# Shaping a nanobody against an NAD(P)-binding domain-containing protein

The target is an NAD(P)-binding domain-containing protein from Mesangiospermae.

Target sequence: MLLFHGNLDQFYKADRGAHNYYLEKGIVDGRPDHILNLIHYEDAASLSVAIMKKKFRGQIYLGCDDHPLSRQEMMDLVNKSGKFSKKFDKFTGTDGPLGKRLSNTRTRQEVGWEPKYPSFARFLESRI

Starting nanobody, numbered sequentially along the chain: EVQLVESGGGLVQAGGSLRLSCVASGIIIRDSFMAWYRQPPGNERDWVATIFDEYAYYADSVKGRFTVSRDNAKNTLYLQMNSLEPEDTATYYCWDVRNNIWGQGTLVTVSS

Predicted structure:
Amino acid sequence: MLLFHGNLDQFYKADRGAHNYYLEKGIVDGRPDHILNLIHYEDAASLSVAIMKKKFRGQIYLGCDDHPLSRQEMMDLVNKSGKFSKKFDKFTGTDGPLGKRLSNTRTRQEVGWEPKYPSFARFLESRI
Amino acid sequence: EVQLVESGGGLVQAGGSLRLSCVASGIIIRDSFMAWYRQPPGNERDWVATIFDEYAYYADSVKGRFTVSRDNAKNTLYLQMNSLEPEDTATYYCWDVRNNIWGQGTLVTVSS
Repeated sequence: MLLFHGNLDQFYKADRGAHNYYLEKGIVDGRPDHILNLIHYEDAASLSVAIMKKKFRGQIYLGCDDHPLSRQEMMDLVNKSGKFSKKFDKFTGTDGPLGKRLSNTRTRQEVGWEPKYPSFARFLESRI
Repeated sequence: EVQLVESGGGLVQAGGSLRLSCVASGIIIRDSFMAWYRQPPGNERDWVATIFDEYAYYADSVKGRFTVSRDNAKNTLYLQMNSLEPEDTATYYCWDVRNNIWGQGTLVTVSS
């Protein structure tokens, strides 16, 4: 079984995902230190295919990339990248769930799958 | 409540074509991680195709003959099946991968 942790905001590509939503808002009432376990849309699809080609064995695999990061770290990367027309301003919240840093090590090893984008930072570097 | 309803199955001659539909409610297909599976008579369910965002993947046995797509305005997932063979005979299911929700299935029978 493949488990994508969190809601739809864990998935991203250049113009879709939590980073895009935060950019559109500019100022977000949420805690900046909340941990996100992201995965690029392409990697989510390729991981699911790798699992679907195997016989289902009642195992749970986490669908995330190799580098959990806070909301603040994500938006710092976005602002520094120079690849977006808008700049994110700030998070203003102090409460809500902190989240948890997850590892995709078991998924990579047992499924024999590697993400094309092991981190959000690496994804941003790969775009011109 | 999430519901998936397949339709478009039926009897077709080998070499023919069918388009299956999976109408969704309670989820938005555009944002959904969706798959097609099929269950041949007396066998286990086999993976057919997956679509998430712009990325589509196919089992080797159907590559080049089947195409998965969606119509976001109709909240509907499609499976276009061309050059059908008797081995394609099965009940076809759509599956919401994240929510683990299956449709009721639609039967496709390909006669020689």

All structures and binding outcomes here are computed predictions, with no experimental measurements behind them.

## Across the binder's CDR loops

The first candidate combines F33K and R98N. The binder's Phe33, in CDR1, rests against target Phe4, Ala44, Ala45 and Ser48. Its Arg98, in CDR3, hydrogen-bonds to the backbone of target Gly6 and touches Asn7 and Phe11. Does this pair bind more tightly or more loosely than the starting design?

Result: Far more loosely, by prediction, so the starting design remains the current lead. No reliable bound arrangement emerges. Burying a charged lysine on a largely nonpolar patch could be costly, but the effects of the two substitutions cannot be separated.

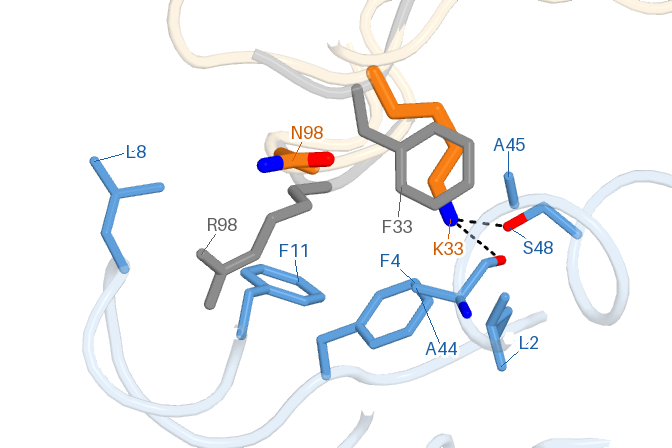
F33K and R98N, with old side chains in gray, new ones in orange, and target residues including Phe4, Phe11, Ala44, Ala45 and Ser48 in blue. In every panel, a dashed line is a polar contact in that particular model; the text follows the consensus of the predictions, so the two can differ.

I29V shortens the binder's Ile29, a CDR1 residue with no consistent target contact. Would it make the binder better?

Result: Probably not; predicted binding looks unchanged, and the current lead stays. Valine also makes no lasting contact, so the missing methyl group seems to matter little.

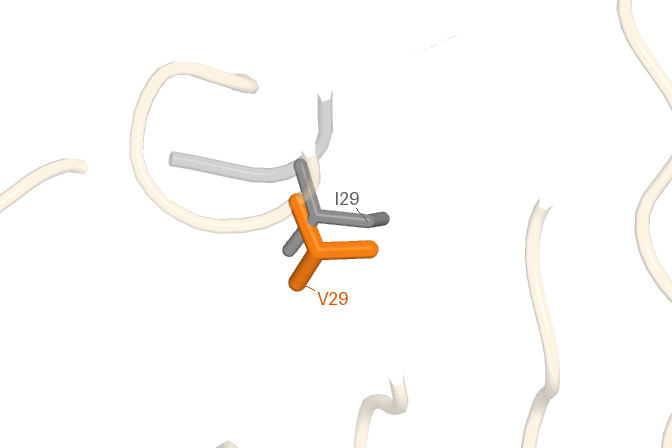
I29V, with no target residue near enough to be drawn.

F52Y adds a hydroxyl to the binder's Phe52, in CDR2, which sits against target Phe11, Tyr41 and Ala44. True or false: this candidate and the current lead bind about equally?

Result: False; it is predicted to bind worse, and Phe52 stays. Its position on the target is uncertain. One possibility is that the hydroxyl enters a nonpolar space without finding a hydrogen-bond partner.

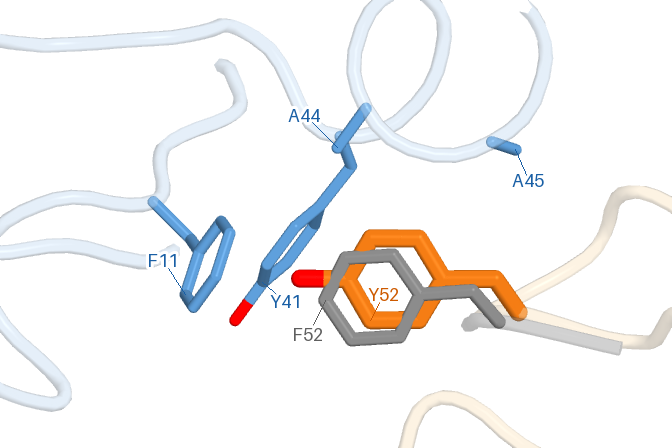
F52Y beside target Phe11, Tyr41, Ala44 and Ala45.

Y57W enlarges the binder's Tyr57, a CDR2 residue lying on the target's helical Ala45 and Val49. Is the grip tighter or looser?

Result: Looser, according to the prediction, so tyrosine is kept. There is no dependable complex to inspect, though the wider indole ring may fit poorly against the helix.

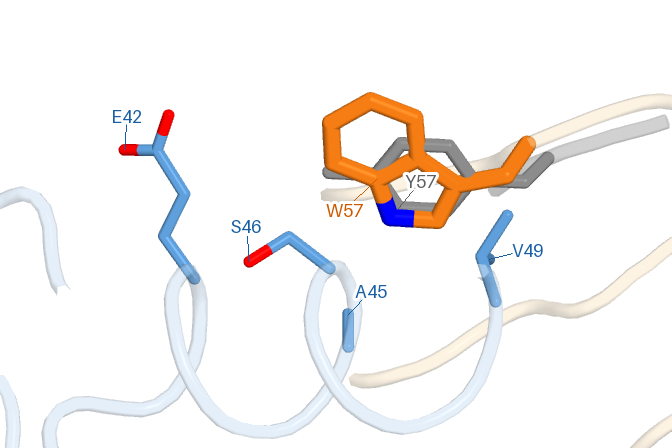
Y57W beside target Glu42, Ala45, Ser46 and Val49.

N100F puts an aromatic ring at the binder's Asn100, in CDR3, which only grazes target Met1. Would that improve the binder?

Result: Probably not; computed binding is about the same, and the substitution is dropped. The ring merely brushes target Leu2 and Leu3, while binder Trp95 loses contact with target Met52. A hydrophobic group presumably earns little unless it becomes buried.

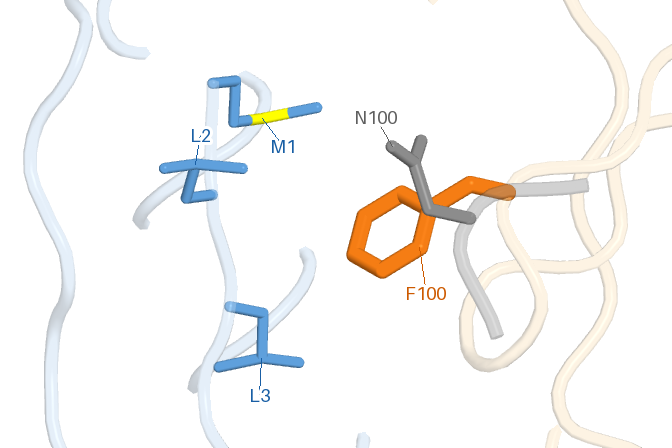
N100F beside target Met1, Leu2 and Leu3.

R98G removes the binder's CDR3 side chain that reaches the backbone of target Gly6 and lies along Asn7 and Phe11. Is it true that binding stays about equal?

Result: No; modelled binding is worse, and Arg98 is retained. The candidate cannot be placed with confidence. In this version of the binder, the arginine's hold on the target loop may help secure the complex.

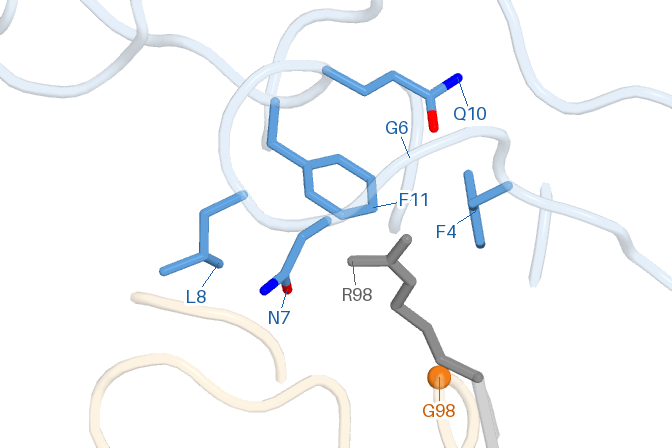
R98G beside target Phe4, Gly6, Asn7, Leu8 and Phe11.

R30G strips the side chain from the binder's Arg30, in CDR1, which sits near the similarly charged target Arg16. Does binding tighten or loosen?

Result: It is predicted to loosen, and the current lead stands. Relief of charge repulsion would suggest the opposite, and no trustworthy structure explains the loss. Glycine may make this part of the loop too flexible.

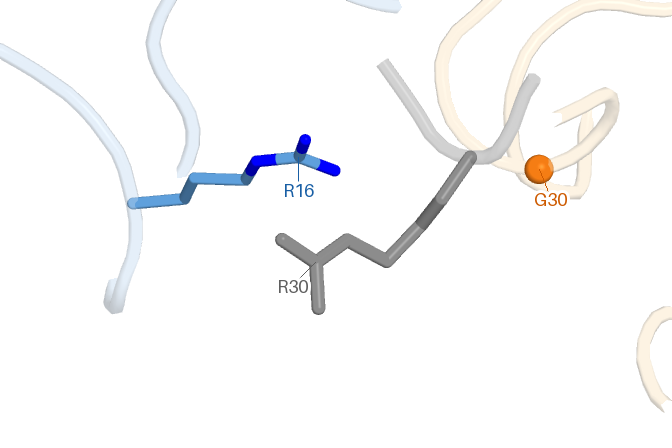
R30G beside target Arg16.

F33W places a larger ring where binder Phe33 meets target Phe4, Ala44, Ala45 and Ser48. Would this make a better binder?

Result: Probably not; the prediction looks worse, and tryptophan is set aside. The binding geometry is unresolved. Small target side chains let a partner come close to the helix, perhaps leaving no room for extra bulk.

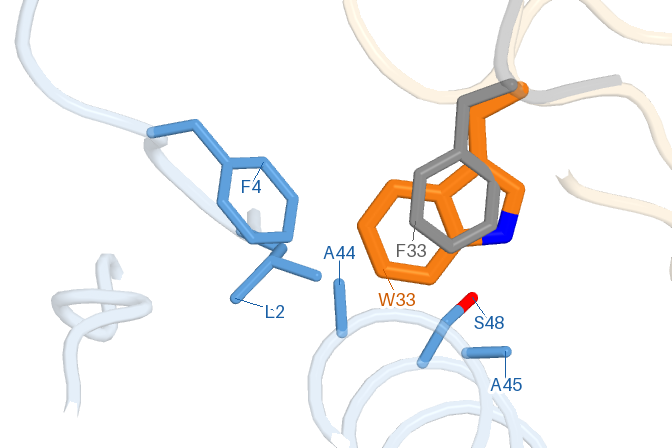
F33W beside target Phe4, Ala44, Ala45 and Ser48.

## CDR2, CDR1 and the surface around target Tyr41

A56I gives the binder's Ala56, a CDR2 residue without steady target contact, a larger, branched side chain. True or false: it binds about as well as the current lead?

Result: False; it is predicted to bind better and becomes the current lead. Ile56 makes no steady contact either, but the surroundings of target Arg16 change. Binder Asp31 now presses against it, binder Arg30 is no longer close, and binder Asp53 loses its salt bridge to it. The benefit may be indirect, through the shape of the loops.

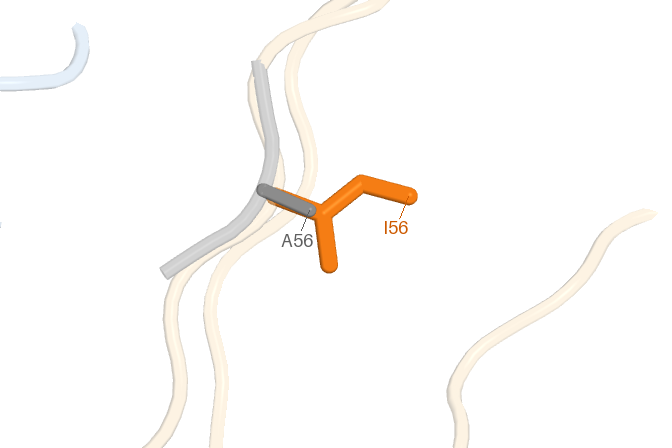
A56I, with no target residue close enough to show.

D31G removes the binder's Asp31 side chain, in CDR1, which leans on target Arg16 and forms a salt bridge with it. Would the binder improve?

Result: Probably not; expected binding is unchanged, and Asp31 stays. Glycine only skims target Arg16 and Tyr41, and binder Arg98 loses contact with target Leu8. However, binder Asp53 and Glu54 gain salt bridges to target Arg16 and Lys13, respectively, which may compensate.

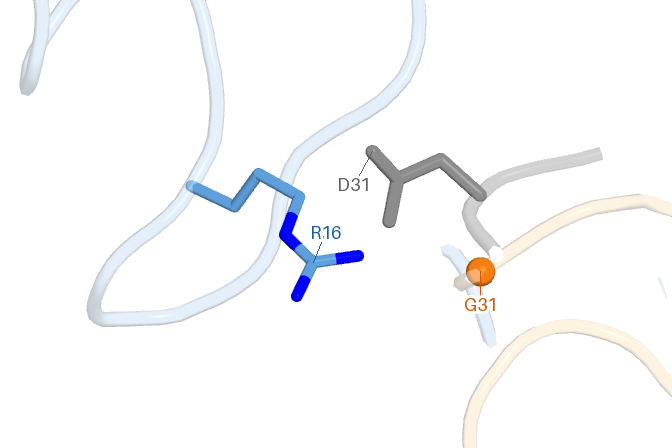
D31G beside target Arg16.

D53Y and Y55L come together in CDR2. Binder Asp53 touches target Lys13 and Tyr41 and forms a salt bridge with the lysine, while binder Tyr55 lies against target Tyr41 and Glu42. Does a claim of roughly equal binding hold?

Result: No; predicted binding is far better, and both substitutions join A56I in the current lead. Tyr53 and Leu55 touch the same target residues as their predecessors, without the salt bridge. Binder Glu54 now rests on target Tyr41 and hydrogen-bonds to it, and binder Val97 meets target Met52. Packing is lost between binder Asp31 and target Arg16, and between binder Phe52 and target Ala44. A closer fit around target Tyr41 may outweigh the lost charge pair, although this candidate alone cannot divide the credit.

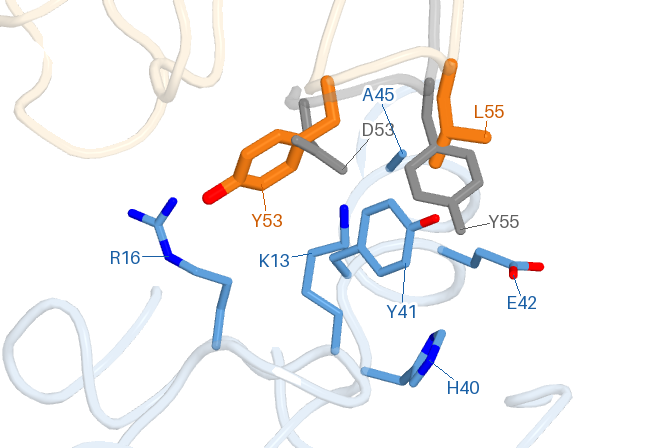
D53Y and Y55L beside target Lys13, Arg16, Tyr41 and Glu42.

I29V returns on the new lead, where the binder's Ile29 still has no regular partner on the target. Is binding now tighter or looser?

Result: Neither; it is modelled as about the same, and Ile29 remains. Valine again stays clear of the target. Binder Val97 loses its contact with target Met52, apparently at little cost.

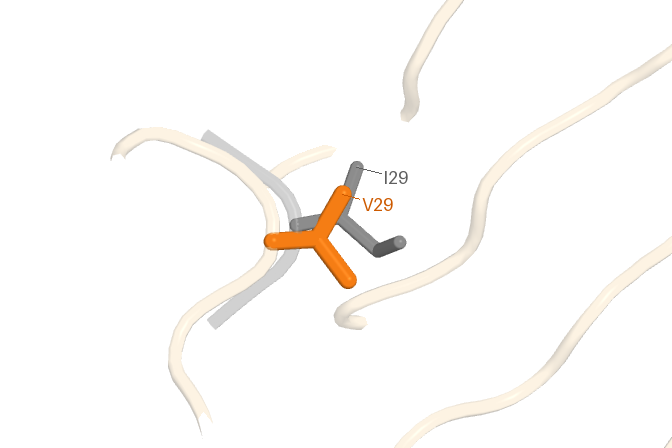
I29V, with no target residue within drawing distance.

T50N swaps the binder's Thr50, at the start of CDR2, for a more polar residue. The threonine lightly touches target Ser48, Val49 and Met52. Would asparagine help?

Result: Probably not; computed binding looks worse, so Thr50 stays. Asparagine makes the same faint contacts. Binder Val97 leaves target Met52, and binder Arg98 gains a hydrogen bond to the backbone of target Leu8. These shifts do not clearly explain the loss, but an amide may be poorly suited to such nonpolar neighbors.

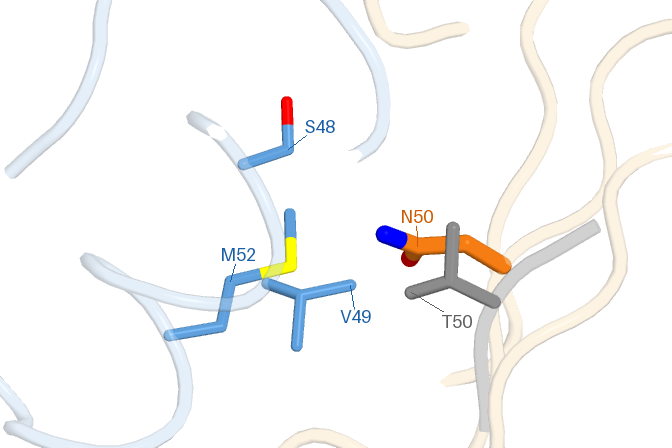
T50N beside target Ser48, Val49 and Met52.

Y53S keeps a hydroxyl at binder position 53 but removes the ring that lies against target Lys13 and Tyr41. True or false: binding is about equal?

Result: False; it is predicted to be far worse, and Tyr53 is kept. Serine hydrogen-bonds to target Lys13 and still touches Tyr41. Yet binder Glu54 loses both its packing and its hydrogen bond with target Tyr41, and binder Arg98 loses its bond to target Gly6. The ring seems to supply a broad contact, and support for its neighbor, that a small polar residue cannot.

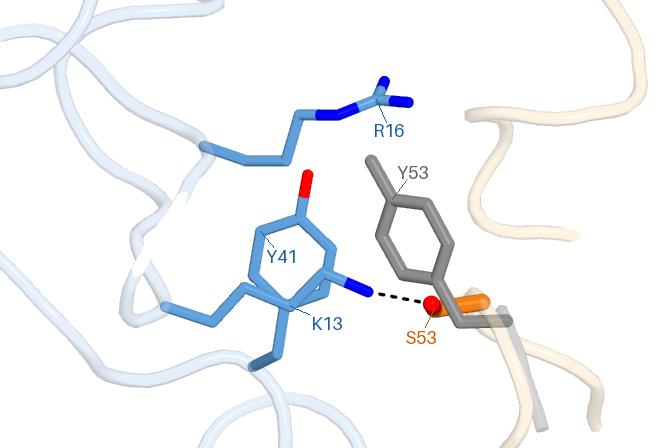
Y53S beside target Lys13, Arg16 and Tyr41.

Now Y53S is paired with L55Y, which restores the original tyrosine. In the current lead, binder Tyr53 touches target Lys13 and Tyr41, and binder Leu55 touches target Tyr41 and Glu42. Does the pair bind more tightly or more loosely?

Result: More loosely, by prediction, and neither substitution is kept. Ser53 again hydrogen-bonds to target Lys13 and touches Tyr41, while Tyr55 covers target His40, Tyr41 and Glu42. Binder Phe52 regains target Ala44, but binder Glu54 and Val97 let go of target Tyr41 and Met52, respectively. The drop is smaller than with Y53S alone, suggesting that Tyr55 partly compensates and that the earlier gain owes more to Tyr53 than to Leu55.

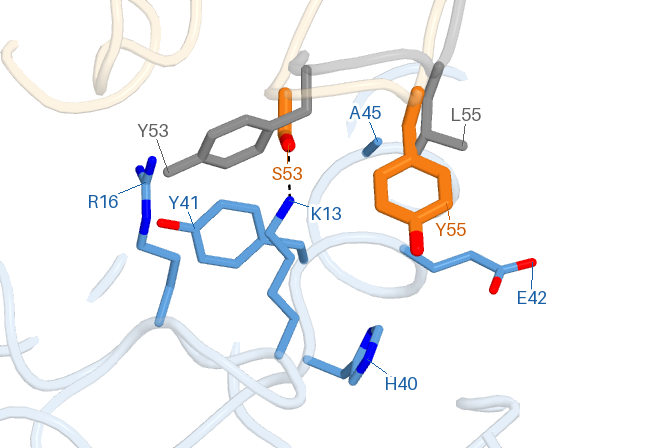
Y53S and L55Y beside target Lys13, His40, Tyr41 and Glu42.

## Around target Phe4 and Phe11

R98G is tried on the current lead, where binder Arg98 hydrogen-bonds to the backbones of target Gly6 and Asn7 and rests against Asn7 and Phe11. Would glycine make this binder better?

Result: Probably not; this time predicted binding looks unchanged, and Arg98 stays. Glycine scarcely reaches target Phe4 and Phe11, while binder Val97 trades target Met52 for Phe4. Since the same substitution hurts the starting design, the remodelled CDR2 may have reduced the reliance on this arginine.

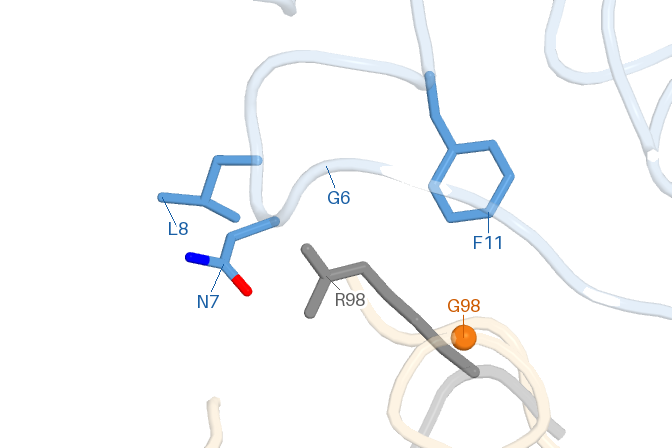
R98G beside target Gly6, Asn7, Leu8 and Phe11.

F33M replaces a rigid ring in CDR1 with a flexible, nonpolar chain. Binder Phe33 currently touches target Phe4, Phe11, Ala44, Ala45 and Ser48. True or false: the candidate and the current lead bind about equally?

Result: False; it is predicted to bind better and becomes the current lead. Met33 keeps target Ala44, Ala45 and Ser48 but gives up the phenylalanines, and binder Tyr53 now reaches target Phe11. Binder Arg98 loses its packing against target Asn7 and Phe11, as does binder Tyr37 against target Met52. The contacts alone do not explain the gain, but methionine may follow the helix surface more comfortably than either phenylalanine or tryptophan.

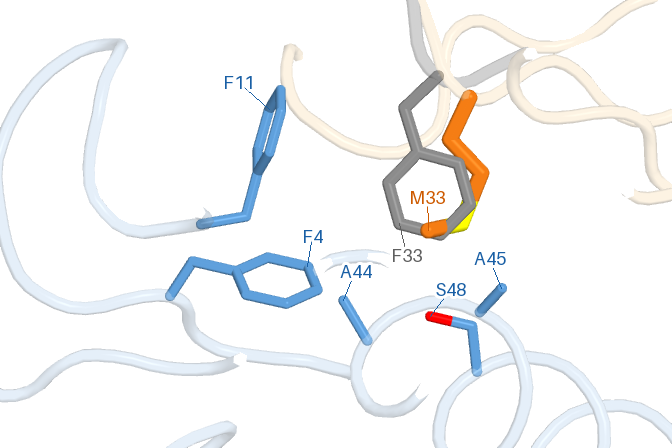
F33M beside target Phe4, Phe11, Ala44, Ala45 and Ser48.

## The whole interface

The best design overall carries F33M, D53Y, Y55L and A56I, and is predicted to bind far better than the starting nanobody.

Final sequence: EVQLVESGGGLVQAGGSLRLSCVASGIIIRDSMMAWYRQPPGNERDWVATIFYELIYYADSVKGRFTVSRDNAKNTLYLQMNSLEPEDTATYYCWDVRNNIWGQGTLVTVSS

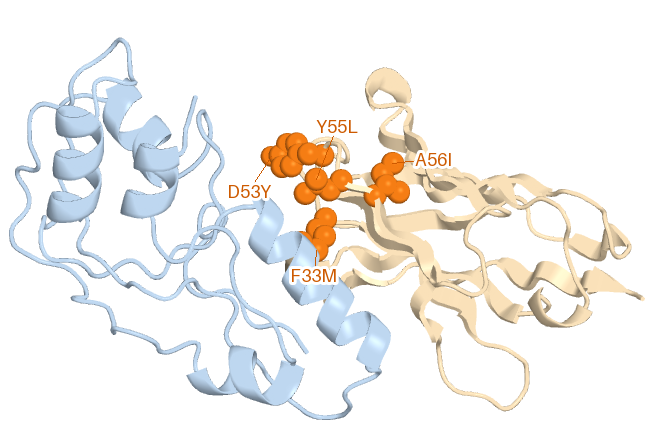
The final complex, with the target in pale blue, the binder in pale orange, and the side chains changed by F33M, D53Y, Y55L and A56I as orange spheres.

The predictions favor a well-fitted, mostly nonpolar surface over the target's helical stretch from Tyr41 to Lys53. On the binder, that means flexible methionine at 33, phenylalanine at 52, tyrosine at 57 and threonine at 50. Binder Trp47, Trp95 and Val97 cover target Met52, while framework Glu44 and Asp46 form salt bridges with target Arg57 and Lys55, respectively, though no candidate tests these positions.

Against target Phe11, Lys13 and Tyr41, the predictions favor tyrosine at binder position 53, with neighboring Glu54 hydrogen-bonding to target Tyr41. Binder position 55 appears to accept leucine or tyrosine, and isoleucine at 56 helps without any steady contact. The binder's Asp31 salt bridge looks replaceable, as do its Arg98 contacts once CDR2 has changed.

On the binder, the predictions argue against tryptophan at 33 or 57, added polarity at 50 or 52, serine at 53 and glycine at 30.